Engineer: The target is a YetF C-terminal domain-containing protein from Paenibacillus.

Target sequence: MPAQIKYASLPLPLIMNGKVMDKNLEQISQTRFWLKNQIQFRGLKHFKEINLCTLDHKGRMYIVTGE

Starting nanobody: QVQLQESGGGLVQAGGSLRLSCAASRSDYLFVSLNWYRQPPGMQRELVATIDIFDDTKYADSVKGRFTISRDRARNTVYLQMNSLKPEDTGVYYCNARAIGSTSAEAQQYWGQGTQVTVSS

Folding the sequences together gives this model.
């Protein structure tokens, strides 16, 4: 259905290039402690391992690790 | 576990206003959505209003323009401002949350016990 594309909320970046996007965490009222728990739950230890971490409007977290 | 406590219900004349509040426990949970449902007498529970993780809102057609959902993130509380009330708005109003715990990837659903709203003609 390409003829009518509704604007959807873009996923909110929480980590980019290993750096935490603190203003975006504040937007959703969360902390680096919360974010650390979320990545550690998924088997990652450090923010610097993560190239991109996003959160969508349904609470789904997507993570791309770096090398 | 998230606990939800509604307040602010009562008896009001048609045309009047009420403000419902719902305090949520566990501010360490990520609240994906906070919702108000209502159950009119003898009818099924229906969604009234929702506010999502980014504060985007949606309303049932029957309440658009009269009801406003909002949240206070510091107090972990969601509100329903109900204006221009009609007898048809009578029912039990339930607070509902979809929330993800600090070490979980999946949202769970939590319900309050409800608060009665009665609109007299």
């Amino acid at each position: 259905m390409p003829a009518q594309i509704k604007y959807a909320s873009l996923p909110l970046p929480l980590i980019m290039n290993g750096k935490v996007m603190d203003k975006n965490l504040e937007q959703i009222s969360q902390t680096r402690f919360w974010l650390k728990n979320q990545i550690q739950f998924r088997g990652l230890k450090h923010f610097k391992e993560i190239n991109l971490c996003t959160l969508d409007h349904k609470g789904r977290m997507y993570i791309v690790t770096g090398e | 576990q998230v606990q939800l406590q509604e307040s602010g219900g009562g008896l009001v004349q048609a045309g009047g206003s009420l403000r419902l509040s719902c305090a949520a426990s566990r501010s360490d949970y990520l609240f994906v959505s906070l919702n108000w449902y209502r159950q009119p007498p003898g009818m099924q529970r229906e969604l009234v209003a929702t506010i999502d993780i980014f504060d985007d809102t949606k309303y049932a057609d029957s309440v658009k323009g009269r009801f406003t959902i909002s949240r206070d993130r510091a107090r972990n509380t969601v509100y329903l401002q109900m204006n221009s009330l009609k007898p048809e708005d009578t029912g039990v109003y339930y607070c509902n949350a979809r929330a993800i715990g600090s070490t979980s990837a999946e949202a769970q659903q939590y319900w309050g016990q409800g608060t009665q709203v009665t609109v007299s003609s």

Analyst: Nothing here is measured; every structure and every effect on binding is a model's prediction.

Engineer: Numbering straight along each chain, the first mutation is Val32→Thr in the binder's CDR1, where valine rests against target Lys58. What happens?

Analyst: Predicted affinity is lower, so the starting design remains the template. Threonine still touches Lys58, and binder Ile53 gains target Ile28. Since threonine and valine have similar shapes, the added polarity is the likely cost.

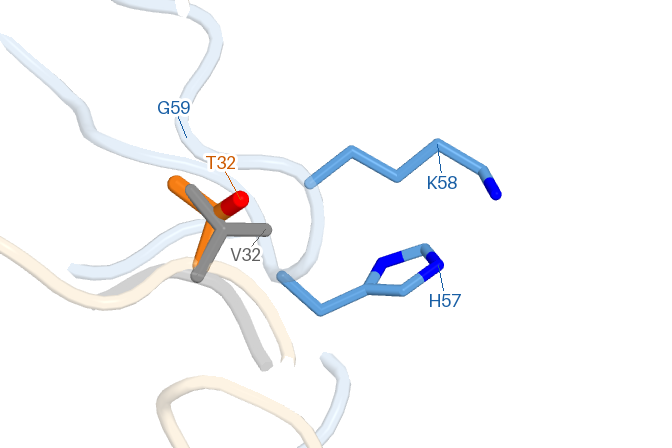
Val32→Thr beside target His57, Lys58 and Gly59, with the old side chain gray, the new one orange and target residues blue. Dashes in these pictures mark polar contacts in a single prediction; the text counts only contacts that most of the models share.

Engineer: What about Ile53→Leu in CDR2 with Ala105→Asp in CDR3? The isoleucine contacts target Leu55 and His57, the alanine target Phe41.

Analyst: This mutant comes out ahead in the prediction and becomes the template. Leu53 keeps both partners and adds target Ile28, while Asp105 stays against Phe41. Fuller hydrophobic packing may explain it, though neither mutation is tested alone.

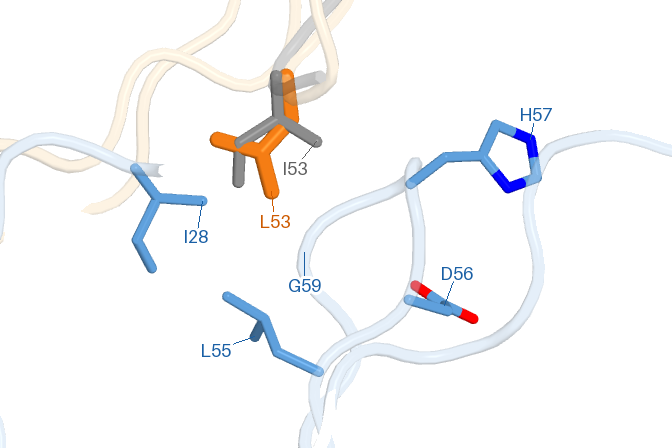
Ile53→Leu among target Ile28, Leu55 and His57.

Engineer: Next are Leu30→Tyr and Asp52→Tyr. The leucine lies against target Trp34 and Leu55; the aspartate just grazes target His57.

Analyst: The pair is predicted to bind far worse, and no reliable binding position emerges. Either large ring might crowd the interface.

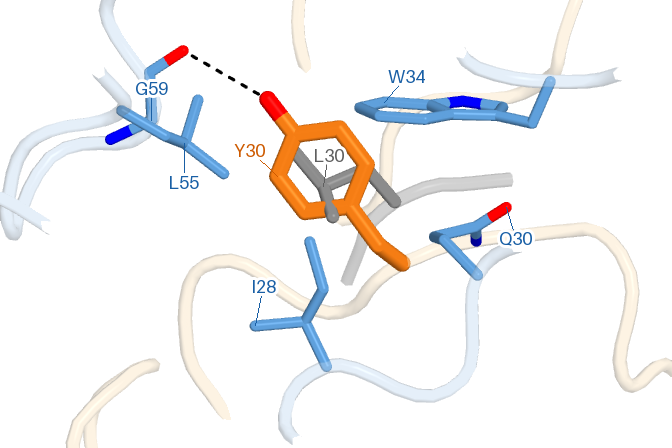
Leu30→Tyr near target Ile28, Trp34 and Leu55.

Engineer: And Ser102→Asp? The serine's backbone hydrogen-bonds to target Gln38.

Analyst: It underperforms in silico. Asp102 loses that bond and holds no stable contact. A carboxylate is costly to strip of water, which may make it a poor match for this target helix.

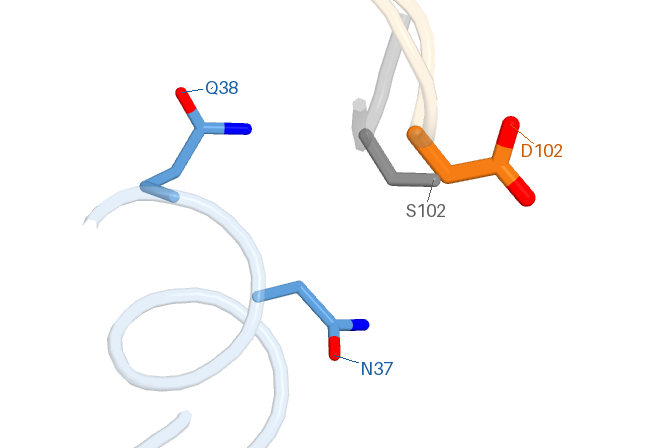
Ser102→Asp beside target Asn37 and Gln38.

Engineer: Suppose that serine changes as Ser102→Tyr, alongside Gly101→Asn. The glycine only brushes target Gln38.

Analyst: Predicted affinity is much lower. Tyr102 keeps the backbone bond, but Asn101 finds no lasting partner and binder Asp105 loses target Phe41. The added bulk may distort CDR3, through either mutation or both.

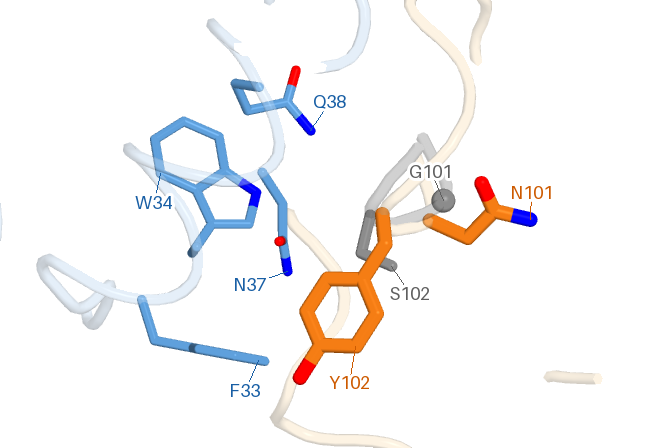
Ser102→Tyr and Gly101→Asn with target Phe33, Trp34, Asn37 and Gln38.

Engineer: How does Val32→Glu fare, given that the valine touches target Lys58?

Analyst: It comes out far behind in the prediction, with no dependable placement on the target. A neighboring lysine doesn't guarantee a salt bridge. Together with the threonine result, this suggests the position needs a nonpolar surface, perhaps against the lysine's hydrocarbon stem.

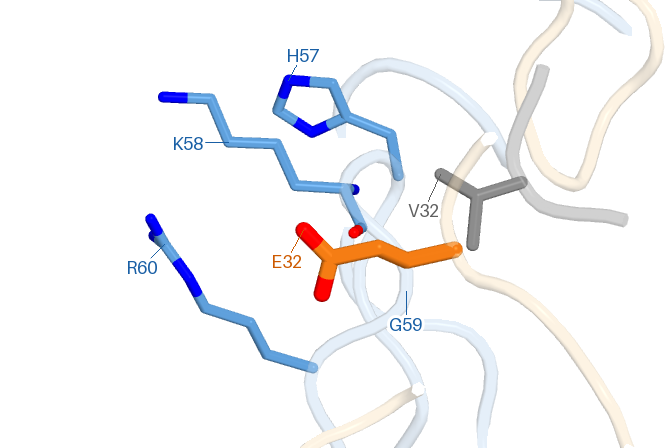
Val32→Glu near target His57, Lys58 and Arg60.

Engineer: Now Ser27→Ala, Phe54→Asp and Ile100→Arg. On the target, the serine skims Gln30, the isoleucine meets Gly59, and the phenylalanine contacts Ser9, Leu12, Ile28, Asp56 and His57.

Analyst: The combination is predicted to be very harmful, and the complex becomes uncertain. Replacing a well-surrounded aromatic ring with a charge is a plausible cause, but the other mutations could contribute.

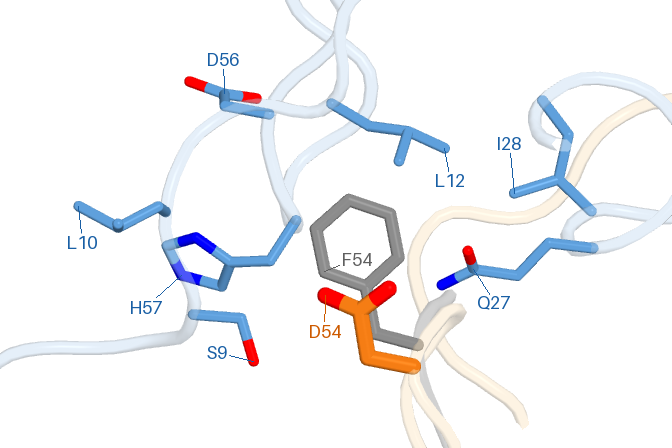
Phe54→Asp, overlaid on the template's pose, among target Ser9, Leu12, Ile28 and His57.

Engineer: What if that ring changes as Phe54→Leu, with Tyr29→Glu and Asp105→Leu? The tyrosine's backbone bonds to target Gln30, and the aspartate touches target Phe41.

Analyst: This underperforms badly in silico, without a trustworthy binding arrangement. Leucine may not fill the ring's space, although three simultaneous changes leave the cause open.

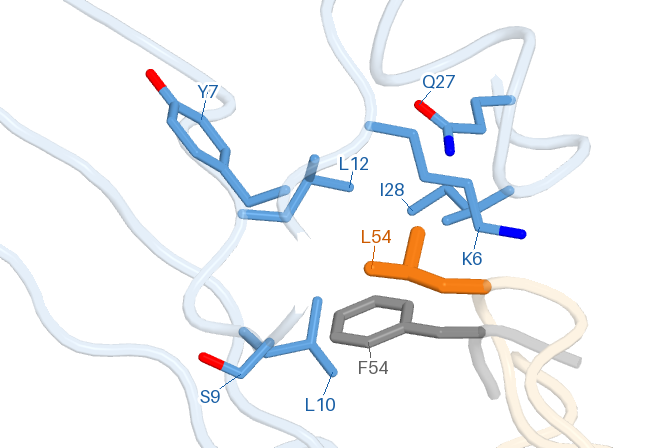
Phe54→Leu with target Ser9, Leu10, Leu12 and Ile28.

Engineer: And Leu30→Tyr alone, at the contact with target Trp34 and Leu55?

Analyst: It is predicted to bind far worse, and the binder cannot be placed with confidence. So this mutation is damaging even without Asp52→Tyr. The site probably fits leucine too closely to accept a longer, rigid ring with a polar tip.

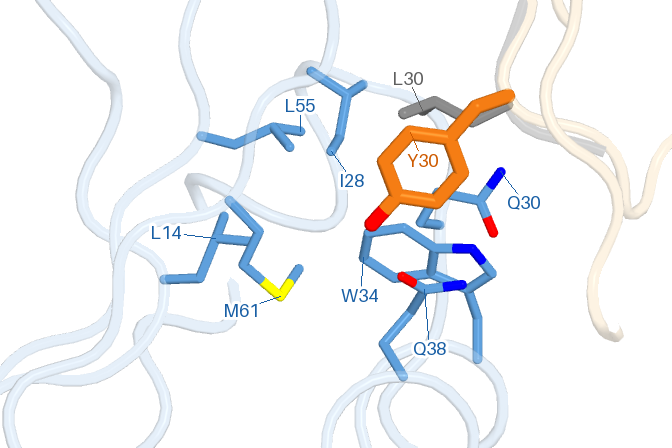
Leu30→Tyr, overlaid on the template's pose, among target Leu14, Trp34, Leu55 and Met61.

Engineer: Consider Leu53→Gln with Thr103→Tyr. The leucine sits against target Ile28, Leu55 and His57; the threonine hardly reaches target Gln38 and Phe41.

Analyst: The mutant comes out behind in the prediction. Gln53 trades its packing for a hydrogen bond to the backbone of target Asp56. Tyr103 meets target Asn37 and Phe41, and the backbone of binder Gly101 bonds to Gln38. Those gains apparently don't repay the lost hydrophobic contacts.

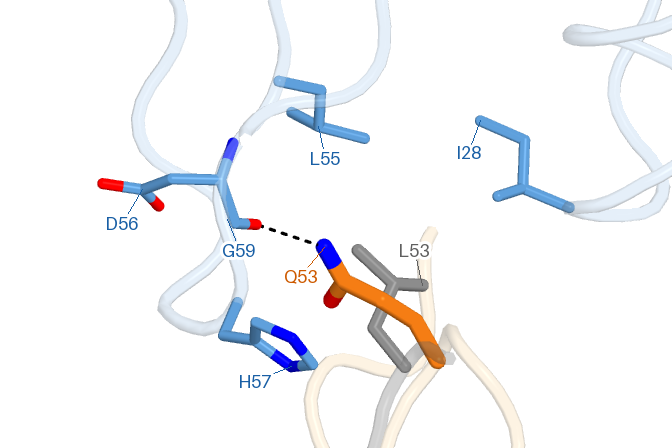
Leu53→Gln beside target Ile28, Leu55, Asp56 and His57.

Engineer: What does Ser102→Leu do, where serine offers its backbone bond to target Gln38?

Analyst: Predicted affinity is higher, making this the new template. Leu102 preserves the bond and lays its side chain against target Phe33, Trp34 and Asn37, probably helping by covering aromatic surface. Elsewhere, binder Gly101 gains a backbone bond to Gln38, while binder Thr103 and Arg73 pick up target Asn37 and Ile28, respectively.

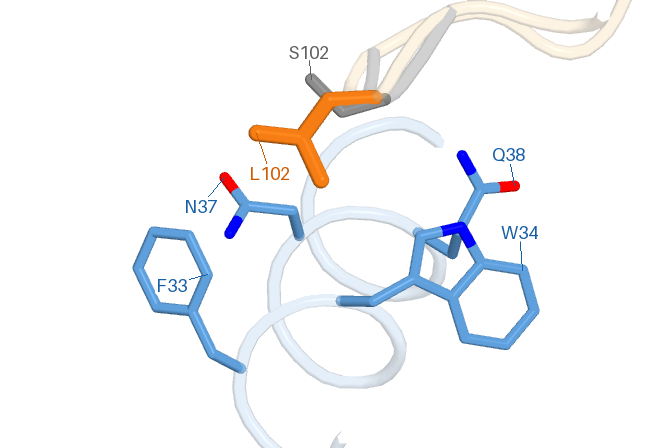
Ser102→Leu with target Phe33, Trp34, Asn37 and Gln38.

Engineer: Then Asp105→Glu, lengthening the side chain that touches target Phe41?

Analyst: It is predicted to bind worse. Glu105 keeps Phe41 and forms a salt bridge with target Arg42, but binder Leu102 loses target Phe33 and Trp34, and binder Thr103 shifts from target Asn37 to Phe41. The salt bridge may draw the loop away from more valuable packing.

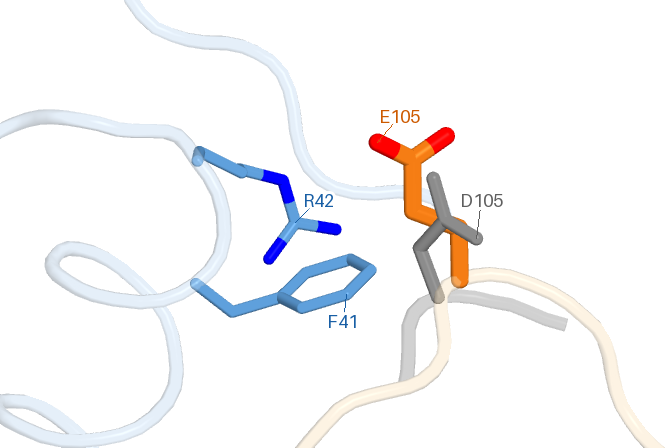
Asp105→Glu beside target Phe41 and Arg42.

Engineer: How about Gly101→Ala? The glycine's backbone now bonds to target Gln38.

Analyst: It is predicted to be harmless but no better, so the template stays. Ala101 only grazes Gln38, binder Thr103 loses target Asn37, and binder Leu30 gains target Gln30. The loop seems to have room for a methyl group.

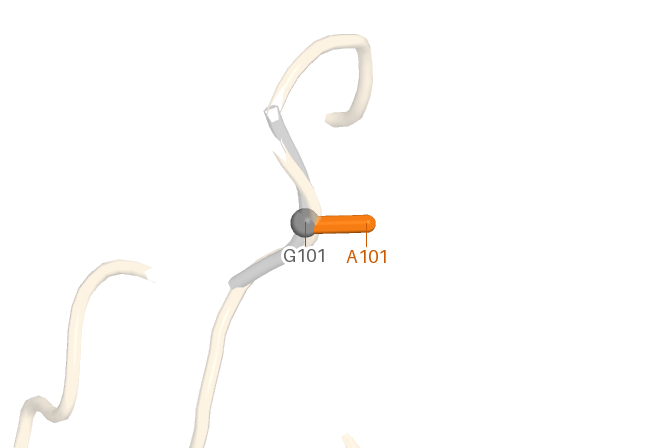
Gly101→Ala, with no target residue close enough to be drawn.

Engineer: And Tyr29→Trp, where the backbone bonds to target Gln30?

Analyst: The two come out about level in the prediction, and tyrosine is retained. Trp29 makes the same bond, though binder Thr103 loses target Asn37. A backbone contact presumably depends little on which aromatic ring is attached.

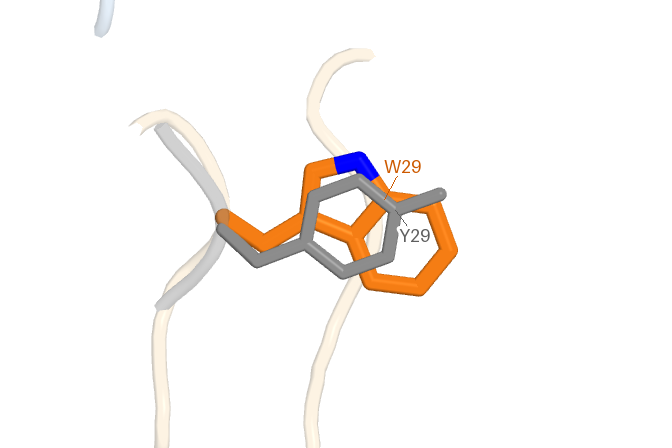
Tyr29→Trp, with no target residue near enough to show.

Engineer: Next come Leu53→Val, Phe54→Tyr and Ser104→Asn. The first two share target Ile28 and His57 among their partners; the serine's backbone bonds to target Gln38.

Analyst: Predicted affinity is far lower, and no convincing complex forms. Valine shortens the reach, tyrosine brings a hydroxyl into a largely nonpolar patch, and asparagine might disturb CDR3. Any of these could be responsible.

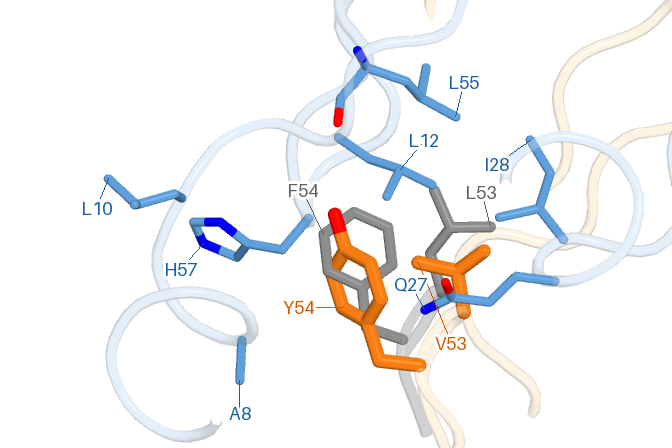
Phe54→Tyr and Leu53→Val near target Leu12, Ile28, Leu55 and His57.

Engineer: What about Ser104→Gln alone, at that same bond to target Gln38?

Analyst: It is predicted to be very harmful. Gln104 merely brushes target Gln38 and Phe41. Binder Thr103 gains Phe41, but binder Gly101 loses its Gln38 bond and Leu102 leaves target Phe33 and Trp34. A small residue here probably lets the whole loop seat against the helix.

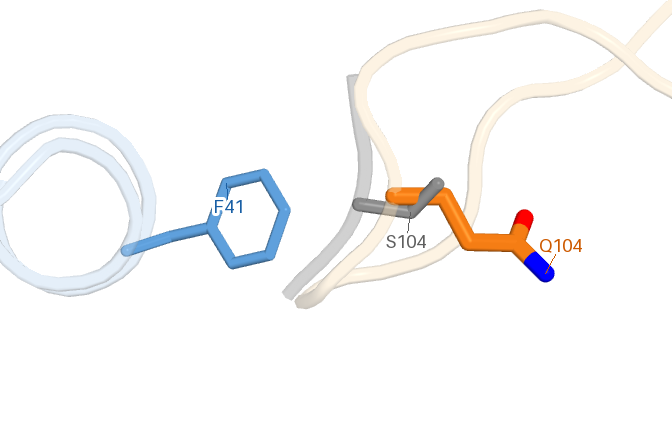
Ser104→Gln beside target Phe41.

Engineer: Now Phe31→Tyr, Asp52→Glu and Glu106→Arg. The aspartate lightly touches target His57; the other two have no consistent target contact.

Analyst: This mutant outperforms in silico, and all three mutations enter the template. None of the new residues holds onto the target, though binder Ser27 gains a backbone bond to target Gln30. The contacts don't readily explain the result; loop shape or overall charge might.

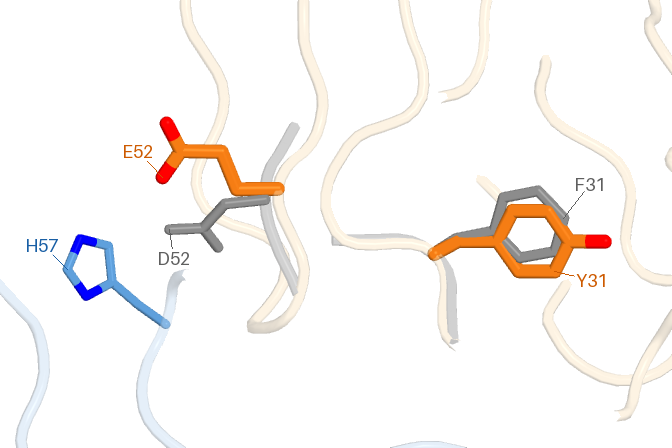
Asp52→Glu and Phe31→Tyr with target His57.

Engineer: What happens with Gly101→Tyr, at the glycine whose backbone bonds to target Gln38?

Analyst: It comes out behind in the prediction. The bond survives, but binder Leu102 swaps target Phe33 and Trp34 for Phe41, and binder Leu53 loses target Leu55. Binder Thr103 gains Trp34, and binder Arg73 bonds to the backbone of target Gln27. Unlike alanine, the ring seems large enough to force a poorer fit.

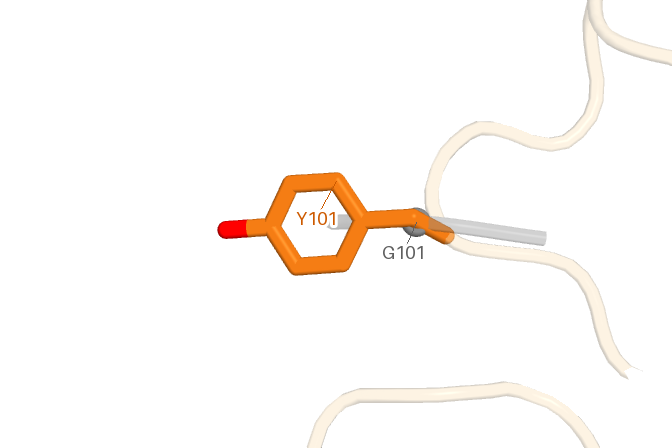
Gly101→Tyr, with no target residue within drawing range.

Engineer: And Ser27→Asp with Asp105→Phe? The serine's backbone bonds to target Gln30, and the aspartate rests on target Phe41.

Analyst: The pair is predicted to bind much worse. The binder adopts a different position, with Asp27 skimming target His57 and Lys58. Phe105 lies on target Leu10, Leu12 and Pro13, its backbone bonded to target Gln27. The ring may favor another hydrophobic patch, but its effect can't be separated from the new charge at 27.

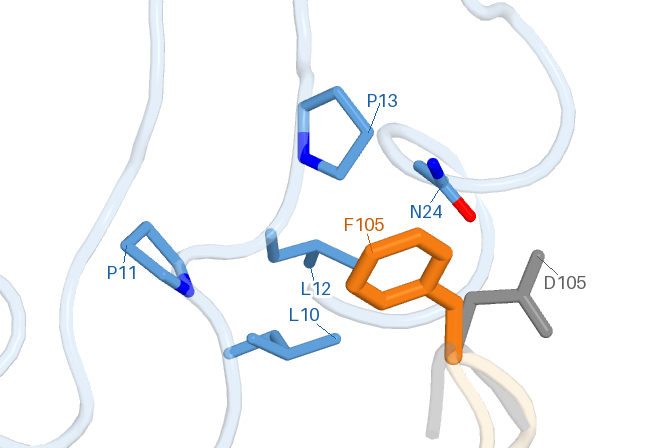
Asp105→Phe, with the template overlaid on the new pose, near target Leu10, Leu12 and Pro13.

Engineer: Which design is best overall?

Analyst: The template carrying Phe31→Tyr, Asp52→Glu, Ile53→Leu, Ser102→Leu, Ala105→Asp and Glu106→Arg. It is predicted to bind far better than the start, with a confidently modelled interface.

Final sequence: QVQLQESGGGLVQAGGSLRLSCAASRSDYLYVSLNWYRQPPGMQRELVATIELFDDTKYADSVKGRFTISRDRARNTVYLQMNSLKPEDTGVYYCNARAIGLTSDRAQQYWGQGTQVTVSS

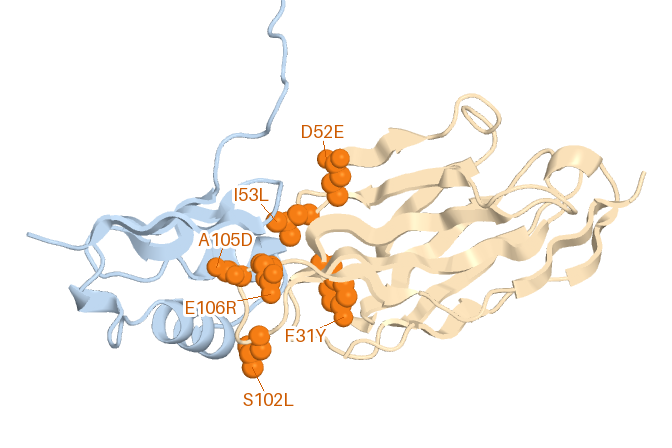
The final complex, with the target pale blue, the binder pale orange and side chains that differ from the start as orange spheres.

Engineer: So what does this target want from a binder?

Analyst: The predictions favor closely fitted hydrophobic side chains. Binder Leu30 covers target Trp34 and Leu55, binder Leu53 and Phe54 gather around target Ile28 and His57, and binder Val32 meets target Lys58. In CDR3, they favor leucine at 102 against target Phe33 and Trp34, a small residue at 101, serine at 104, and aspartate over glutamate at 105. Backbone hydrogen bonds tie binder positions 101, 102 and 104 to target Gln38, and 27 and 29 to target Gln30.

They disfavor tyrosine at binder positions 30 and 101, polar residues at 32, aspartate at 102 and a longer side chain at 104. Phe54 is prudent to keep, although it is only ever replaced alongside other mutations. Avoid trading hydrophobic packing for a new hydrogen bond or salt bridge, since mutants making that exchange have lower predicted affinity.